# Nanobody replacements on a helical face of a DUF2218 protein

The surface this nanobody covers belongs to a bacterial DUF2218 domain-containing protein. It is a mostly helical patch of arginines, histidines and hydrophobic side chains, edged by a loop. All structures and outcomes here come from computation, not measurement.

Target: MTPRTSLARVATASPARYLGQLCKHFAHRIPAAHDAESGWIEFPFGRCDLAADGEVLAMSVAAANDEDLARMEDVIARHLVRFAFREPPEIVWQRGEG

Starting nanobody: QVKLEESGGGLVQAGGSLRLSCAASGSPISRYDVGWFRQAPGKEREFVADIDSGGGSTYYADSVKGRFTIYRDNYKNTVYLQMNSLKPEDTAVYYCNAIRPGTLTLYWGQGTQVTVSS

Modelled complex:
């Protein structure tokens, strides 16, 4: 079974900080973990994998269908915007072939 | 679309408590993730706490965890921040903000002053 995927590469001066904030935020309620430059968050409707490299935060989301994929894109983007309020990010999702 | 108005700030002695209110108008607060941020004199605005829409998961900055509690009353269309064991370092203007699923627009209130005397 091939999940539907989407990727956003967000330019930021603080990719590791936002990666950590996102993972810590969700770990309160659902499985999530991170180290200094990578992390993951396991939602009931999909999964997000994160990587910090240079001045890029890479956010990869996967879900079983397009509706849940859109939910994944939205939930991750909303929380990043909240944490990065001082430097509003440009978030562009590029969907993979399903 | 949503307007936010903070209240409940004031002057309090260290160790005391205050409850801030973030009253929403123009839209149900339950549709939004709502957060509290604060800005001390001469410093950058920083995250304090938030409560997600839907199930209401809560999250706190390390500096306030265990002392502050964020909660929502959908009937009153208001999000509260209960602040206990206040320290002089908590002195700041406190702002609430809101963002709803399906949009990336971030709405801010005008702020309420909290002053903690030693």
């Amino acid at each position: 079974m091939t999940p539907r995927t989407s990727l956003a590469r967000v330019a930021t001066a603080s990719p590791a900080r936002y990666l950590g904030q996102l993972c810590k935020h969700f770990a309160h309620r659902i499985p999530a973990a991170h180290d200094a430059e990578s992390g993951w968050i396991e939602f009931p409707f999909g999964r997000c994998d994160l990587a910090a490299d240079g001045e890029v935060l890479a956010m990869s989301v996967a879900a079983a269908n397009d509706e849940d994929l859109a939910r994944m894109e939205d939930v991750i983007a909303r929380h990043l915007v909240r944490f990065a309020f001082r430097e509003p990010p440009e978030i562009v999702w590029q969907r993979g072939e399903g | 679309q949503v307007k936010l108005e903070e209240s409940g700030g004031g002057l309090v002695q260290a160790g005391g408590s205050l409850r801030l209110s973030c009253a929403a108008s123009g839209s149900p607060i339950s549709r939004y993730d709502v957060g509290w941020f604060r800005q001390a004199p001469g410093k950058e605005r920083e995250f304090v706490a938030d409560i997600d829409s839907g199930g209401g998961s809560t999250y706190y900055a390390d500096s306030v965890k265990g002392r502050f509690t964020i909660y929502r009353d959908n009937y009153k269309n208001t999000v509260y921040l209960q602040m206990n064991s206040l320290k002089p370092e908590d002195t700041a203007v406190y702002y609430c903000n809101a963002i709803r699923p399906g949009t990336l627009t971030l709405y801010w209130g005008q702020g309420t002053q909290v002053t903690v005397s030693s």

Numbering runs sequentially along each chain, without an antibody scheme. Every replacement is in the nanobody, and each trial is compared with the working design, the best so far.

## Trial 1: G56->D and I99->R

G56 in CDR2 has no steady contact, while I99 in CDR3 rests on target R78 and V81. Does this pair strengthen, weaken or preserve binding?

Prediction: Weakens it greatly. No reliable complex emerges, and the pair is dropped. Target R78 may repel an arginine at 99.

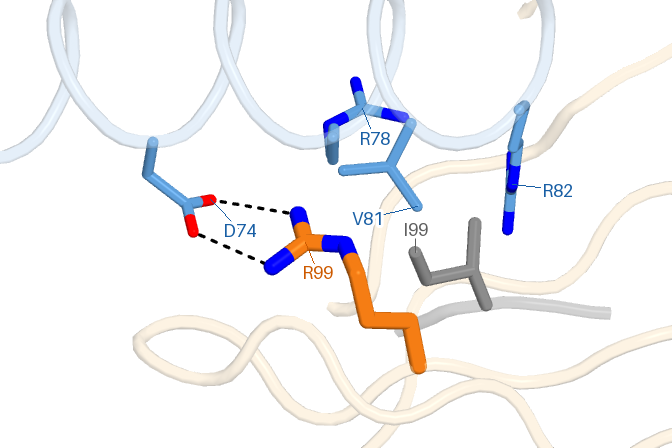
I99->R near target D74, R78, V81 and R82, with the old side chain gray, the new one orange and target residues blue. Each close-up shows one of several predicted models, with close polar atoms joined by dashes; the text counts only contacts that most of the models share.

## Trial 2: D50->F and L104->F

D50 in CDR2 forms a salt bridge with target R82, and L104 in CDR3 lies against A77, R78 and V81. Is this pair bad news for binding?

Prediction: Yes, binding suffers badly. The placement becomes uncertain and neither replacement stays. Losing the charge that pairs with R82 is a plausible cause.

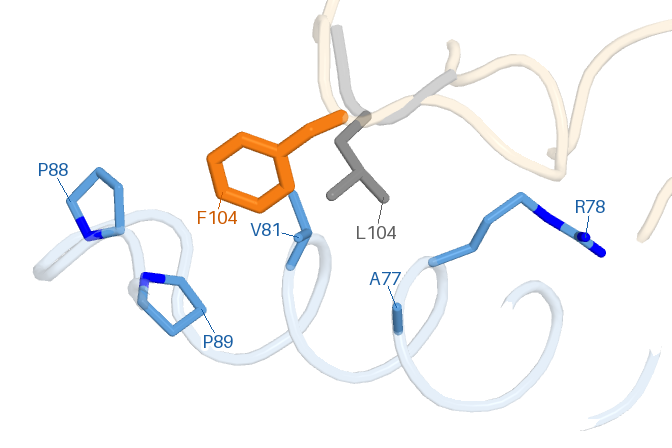
L104->F, overlaid on the earlier pose, beside target A77, R78, V81, P88 and P89.

## Trial 3: G35->R and L104->A

G35 in CDR1 grazes target R82, and L104 covers A77, R78 and V81. What is the verdict?

Prediction: Highly detrimental. The variant has no convincing pose and is discarded. Arginine may crowd and repel R82, while alanine offers less packing surface.

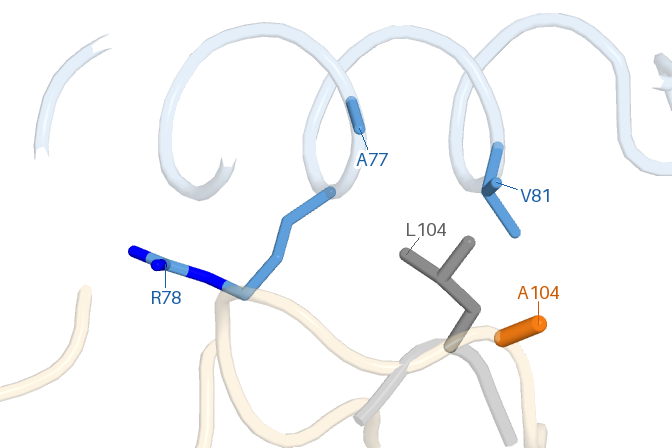
L104->A, overlaid on the earlier pose, beside target A77, R78 and V81.

## Trial 4: D52->L and L104->T

D52 in CDR2 just reaches target H79, and L104 contacts A77, R78 and V81. What affinity change is expected?

Prediction: None to speak of, so the working design stands. L52 packs against H79, while T104 keeps only V81. Nanobody F47 and Y59 gain target F83 and F26, respectively. Gains and losses may cancel.

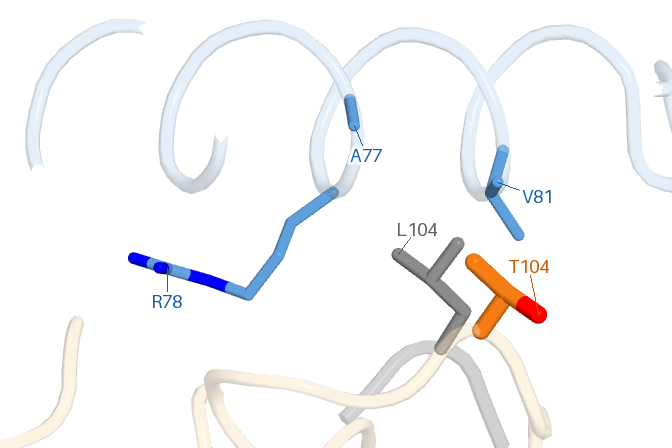
L104->T beside target A77, R78 and V81.

## Trial 5: V34->I and D50->E

V34 in CDR1 brushes target R82, with which D50 forms its salt bridge. Would this variant bind less well than the working design?

Prediction: No, it would bind better, and both replacements are kept. E50 retains the bridge and adds hydrogen bonds and packing with target H25 and H79, probably through its longer reach. I34 still only brushes R82. The F47 and Y59 contacts of trial 4 reappear.

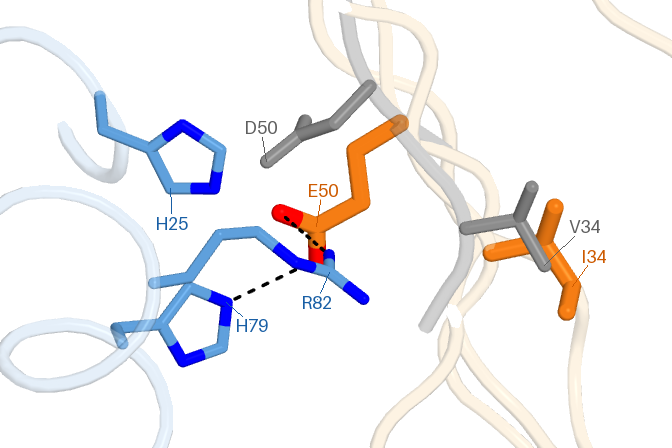
D50->E and V34->I near target H25, H79 and R82.

## Trial 6: D33->L and T58->Q

D33 in CDR1 has a salt bridge to target R78 and a backbone hydrogen bond with R82. T58 in CDR2 hydrogen-bonds to R29. Would these replacements make binding worse or better?

Prediction: Much worse. No dependable pose is found, and both are dropped. Leucine cannot pair with R78's charge, which may explain the loss.

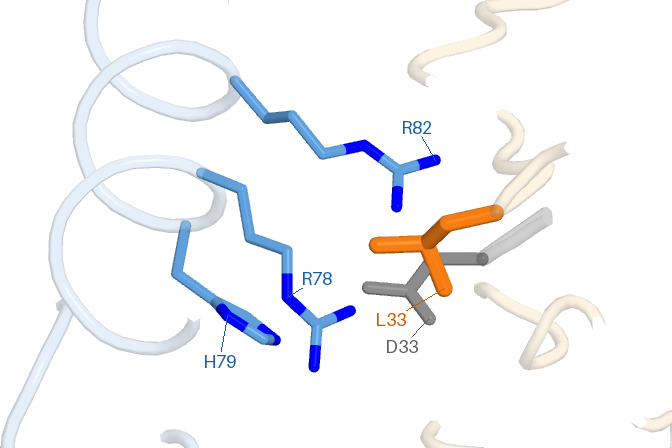
D33->L near target R78, H79 and R82.

## Trial 7: D52->L and N97->Q

D52 skims target H79, and N97 in CDR3 hydrogen-bonds to R82. Is binding strengthened, weakened or preserved?

Prediction: Strengthened, and both join the working design. Q97 adds packing and a backbone hydrogen bond with R82, while L52 only skims H79. Nanobody L106 gains target F85, and T58 loses one hydrogen bond to R29. Glutamine's extra length probably helps, though it is not tested alone.

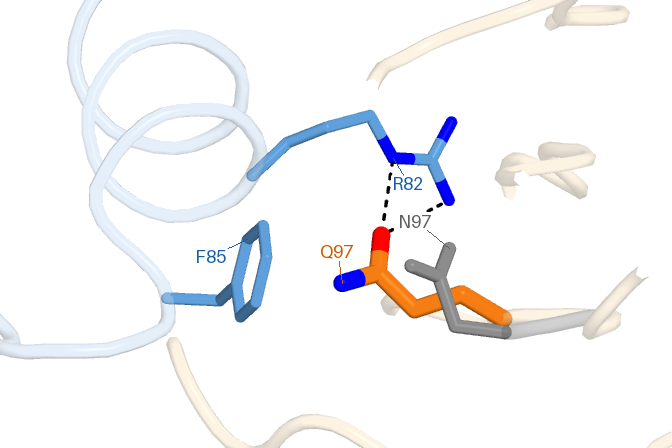
N97->Q beside target R82 and F85.

## Trial 8: I34->V and P101->E

I34 lightly touches target R82, and P101 in CDR3 rests on R78. Does this pair spell trouble for binding?

Prediction: No, it is neutral news, and the working design stands. V34 touches R82 just as lightly. E101 sits near the like-charged target D74, and nanobody E44 loses a salt bridge to R17. These contacts do not explain why the result holds level.

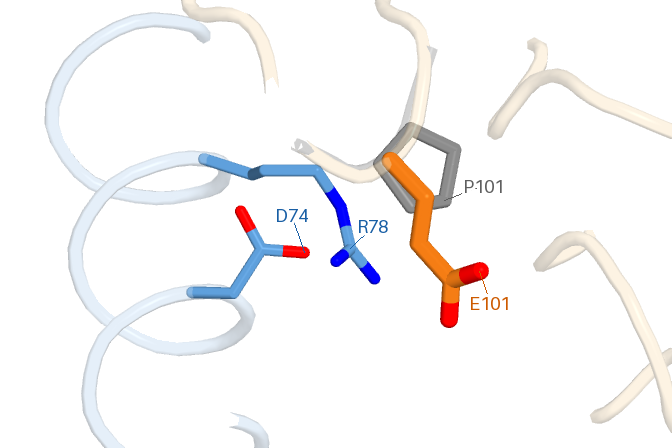
P101->E near target D74 and R78.

## Trial 9: T58->Y and G102->H

T58 and CDR3's G102 make backbone hydrogen bonds with target R29 and D74, respectively. What is the verdict here?

Prediction: Detrimental, so neither stays. Both bonds survive, Y58 packs against R29, and nanobody L52 and K65 gain target H79 and H28. However, L104 loses V81. Perhaps histidine shifts CDR3, but the contacts leave the decline largely unexplained.

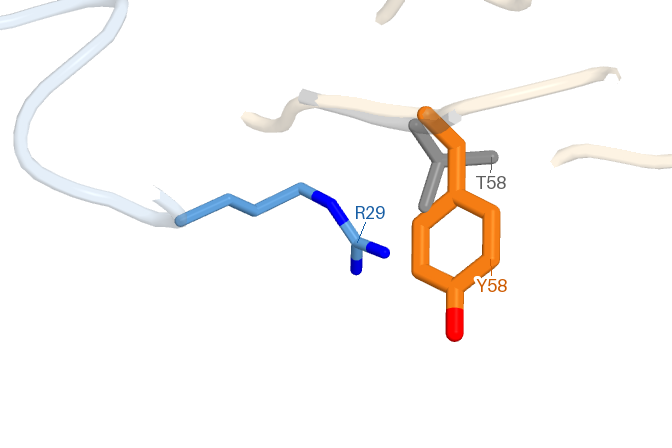
T58->Y beside target R29.

## Trial 10: D33->F and Y59->V

D33 pairs with target R78, and Y59 in CDR2 lies against H25, F26 and R29. How is affinity expected to change?

Prediction: A large decrease. The pose is unreliable and the pair is discarded. Losing both a salt bridge and a broad aromatic contact is the likely cost.

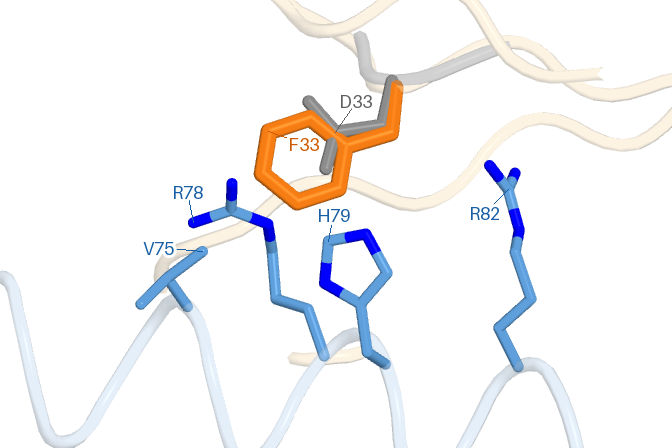
D33->F, overlaid on the earlier pose, near target V75, R78, H79 and R82.

## Trial 11: T58->E and I99->F

T58 has a backbone hydrogen bond with target R29, and I99 packs against R78. Would this variant bind less well?

Prediction: Yes, far less well. It finds no trustworthy pose and is set aside. The space beside R78 may suit isoleucine better than a ring, though E58 could also contribute.

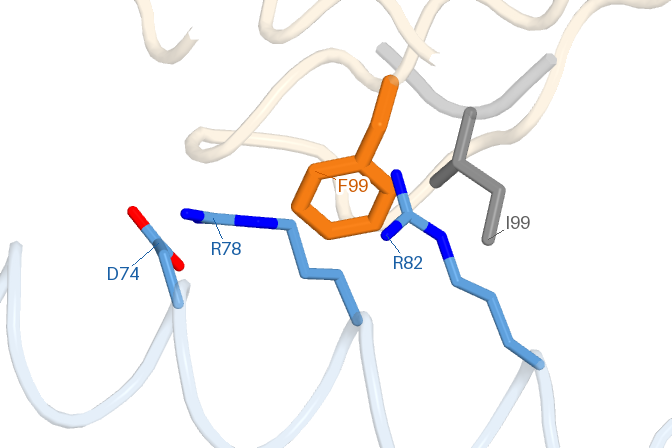
I99->F near target D74, R78 and R82.

## Trial 12: I99->W and R100->D

I99 leans on target R78, which its CDR3 neighbor R100 hardly touches. Would binding get worse or better?

Prediction: Far worse. No clear pose forms, and neither is kept. Every larger residue tried at 99 accompanies a steep loss, suggesting limited room, although each comes with a second replacement.

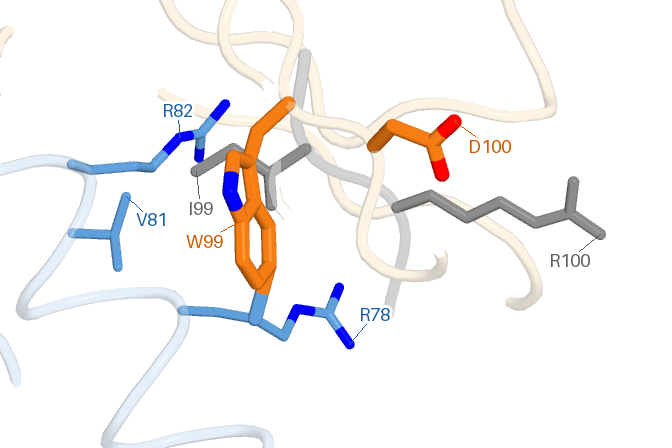
I99->W and R100->D near target R78, V81 and R82.

## Trial 13: Q97->Y and T103->W

Q97 packs against and hydrogen-bonds to target R82, while T103 in CDR3 grazes R78. Do these strengthen, weaken or preserve binding?

Prediction: They weaken it sharply. The arrangement is uncertain and both are dropped. Tyrosine may be too bulky to reproduce glutamine's fit against R82.

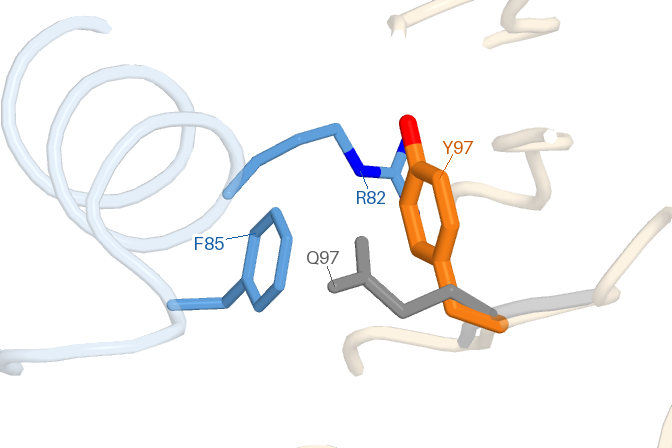
Q97->Y, overlaid on the earlier pose, beside target R82 and F85.

## Trial 14: P101->F and L106->R

P101 rests on target R78, and L106 in CDR3 on V81 and F85. Is this bad news for binding?

Prediction: Yes, very bad. No credible complex results, and the working design stands. Arginine at 106 probably suits that hydrophobic patch poorly.

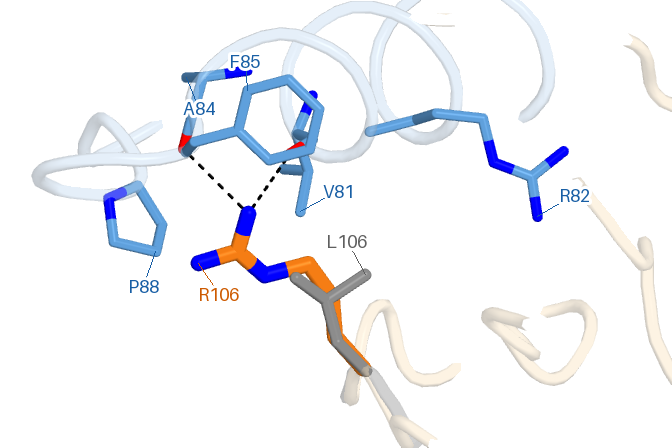
L106->R near target V81, R82, A84, F85 and P88.

## Trial 15: T103->S and L104->R

T103 grazes target R78, and L104 packs against A77, R78 and V81. What is the verdict on this pair?

Prediction: Beneficial, and both are carried forward. S103 lightly touches D74 and R78, while R104 only brushes A77, V81, I91 and W93. Such faint contacts do not explain the gain, but they suggest leucine's packing is dispensable.

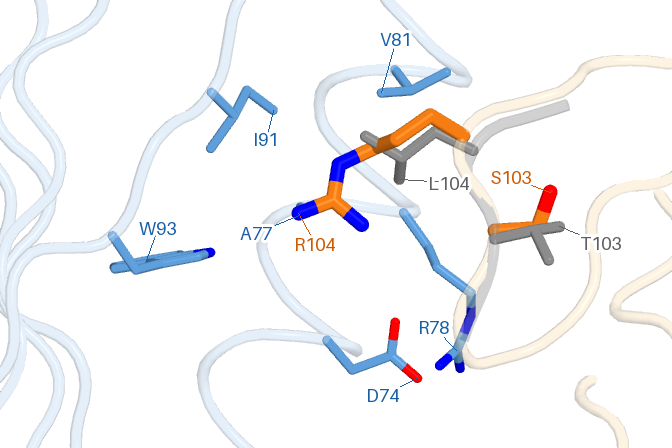
L104->R and T103->S near target D74, A77, R78, V81, I91 and W93.

## Trial 16: E50->N and Q97->W

E50 links target H25, H79 and R82, and Q97 also holds R82. What is the expected affinity change?

Prediction: A steep decrease. The variant lacks a reliable pose and is dropped. Asparagine removes the charge and tryptophan adds bulk, probably disrupting both contacts with R82.

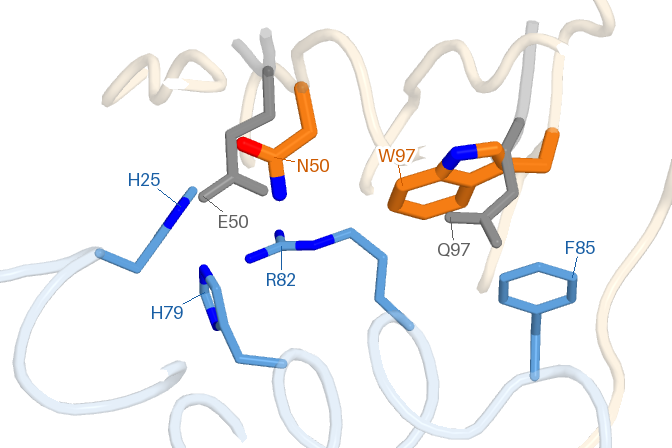
E50->N and Q97->W near target H25, H79, R82 and F85.

## The resulting design

The best design comes from trial 15 and carries V34->I, D50->E, D52->L, N97->Q, T103->S and L104->R. It is predicted to bind far better than the start, with a confidently modelled interface.

Final nanobody: QVKLEESGGGLVQAGGSLRLSCAASGSPISRYDIGWFRQAPGKEREFVAEILSGGGSTYYADSVKGRFTIYRDNYKNTVYLQMNSLKPEDTAVYYCQAIRPGSRTLYWGQGTQVTVSS

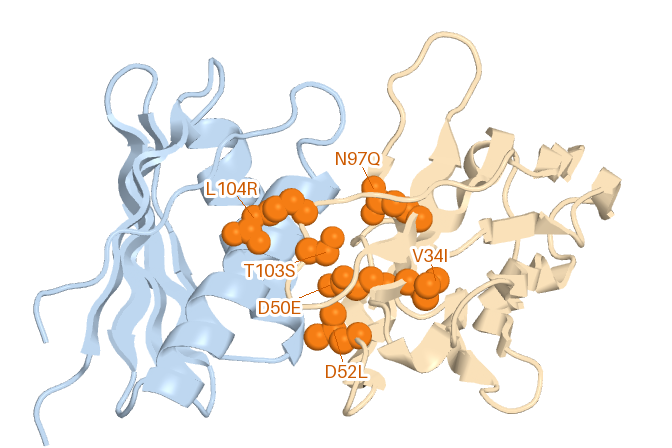
The whole final complex, with the target pale blue, the nanobody pale orange and side chains that differ from the start as orange spheres.

## What this target wants

The predictions favor acidic partners for the target's central arginines: nanobody D33 for R78, and E50 for R82, where glutamate also reaches H25 and H79. They favor a flexible amide, Q97, against R82 as well.

Around these, the modelled interface relies on hydrophobic packing. Nanobody I99 and L106 cover target V81, while L106 and framework F37, R45 and W108 meet F85. F47 and Y59 cover the patch around target H25, F26 and F83. At the edge, nanobody D62 pairs with target K24, and T58 and G102 make backbone hydrogen bonds with R29 and D74.

The predictions disfavor losing the acids at nanobody positions 33 and 50, placing rings at 97 or 99, or putting arginine at 35, 99 or 106. Position 104 accepts threonine or arginine in the combinations tried. Because replacements always come in pairs, each single-position preference remains an inference.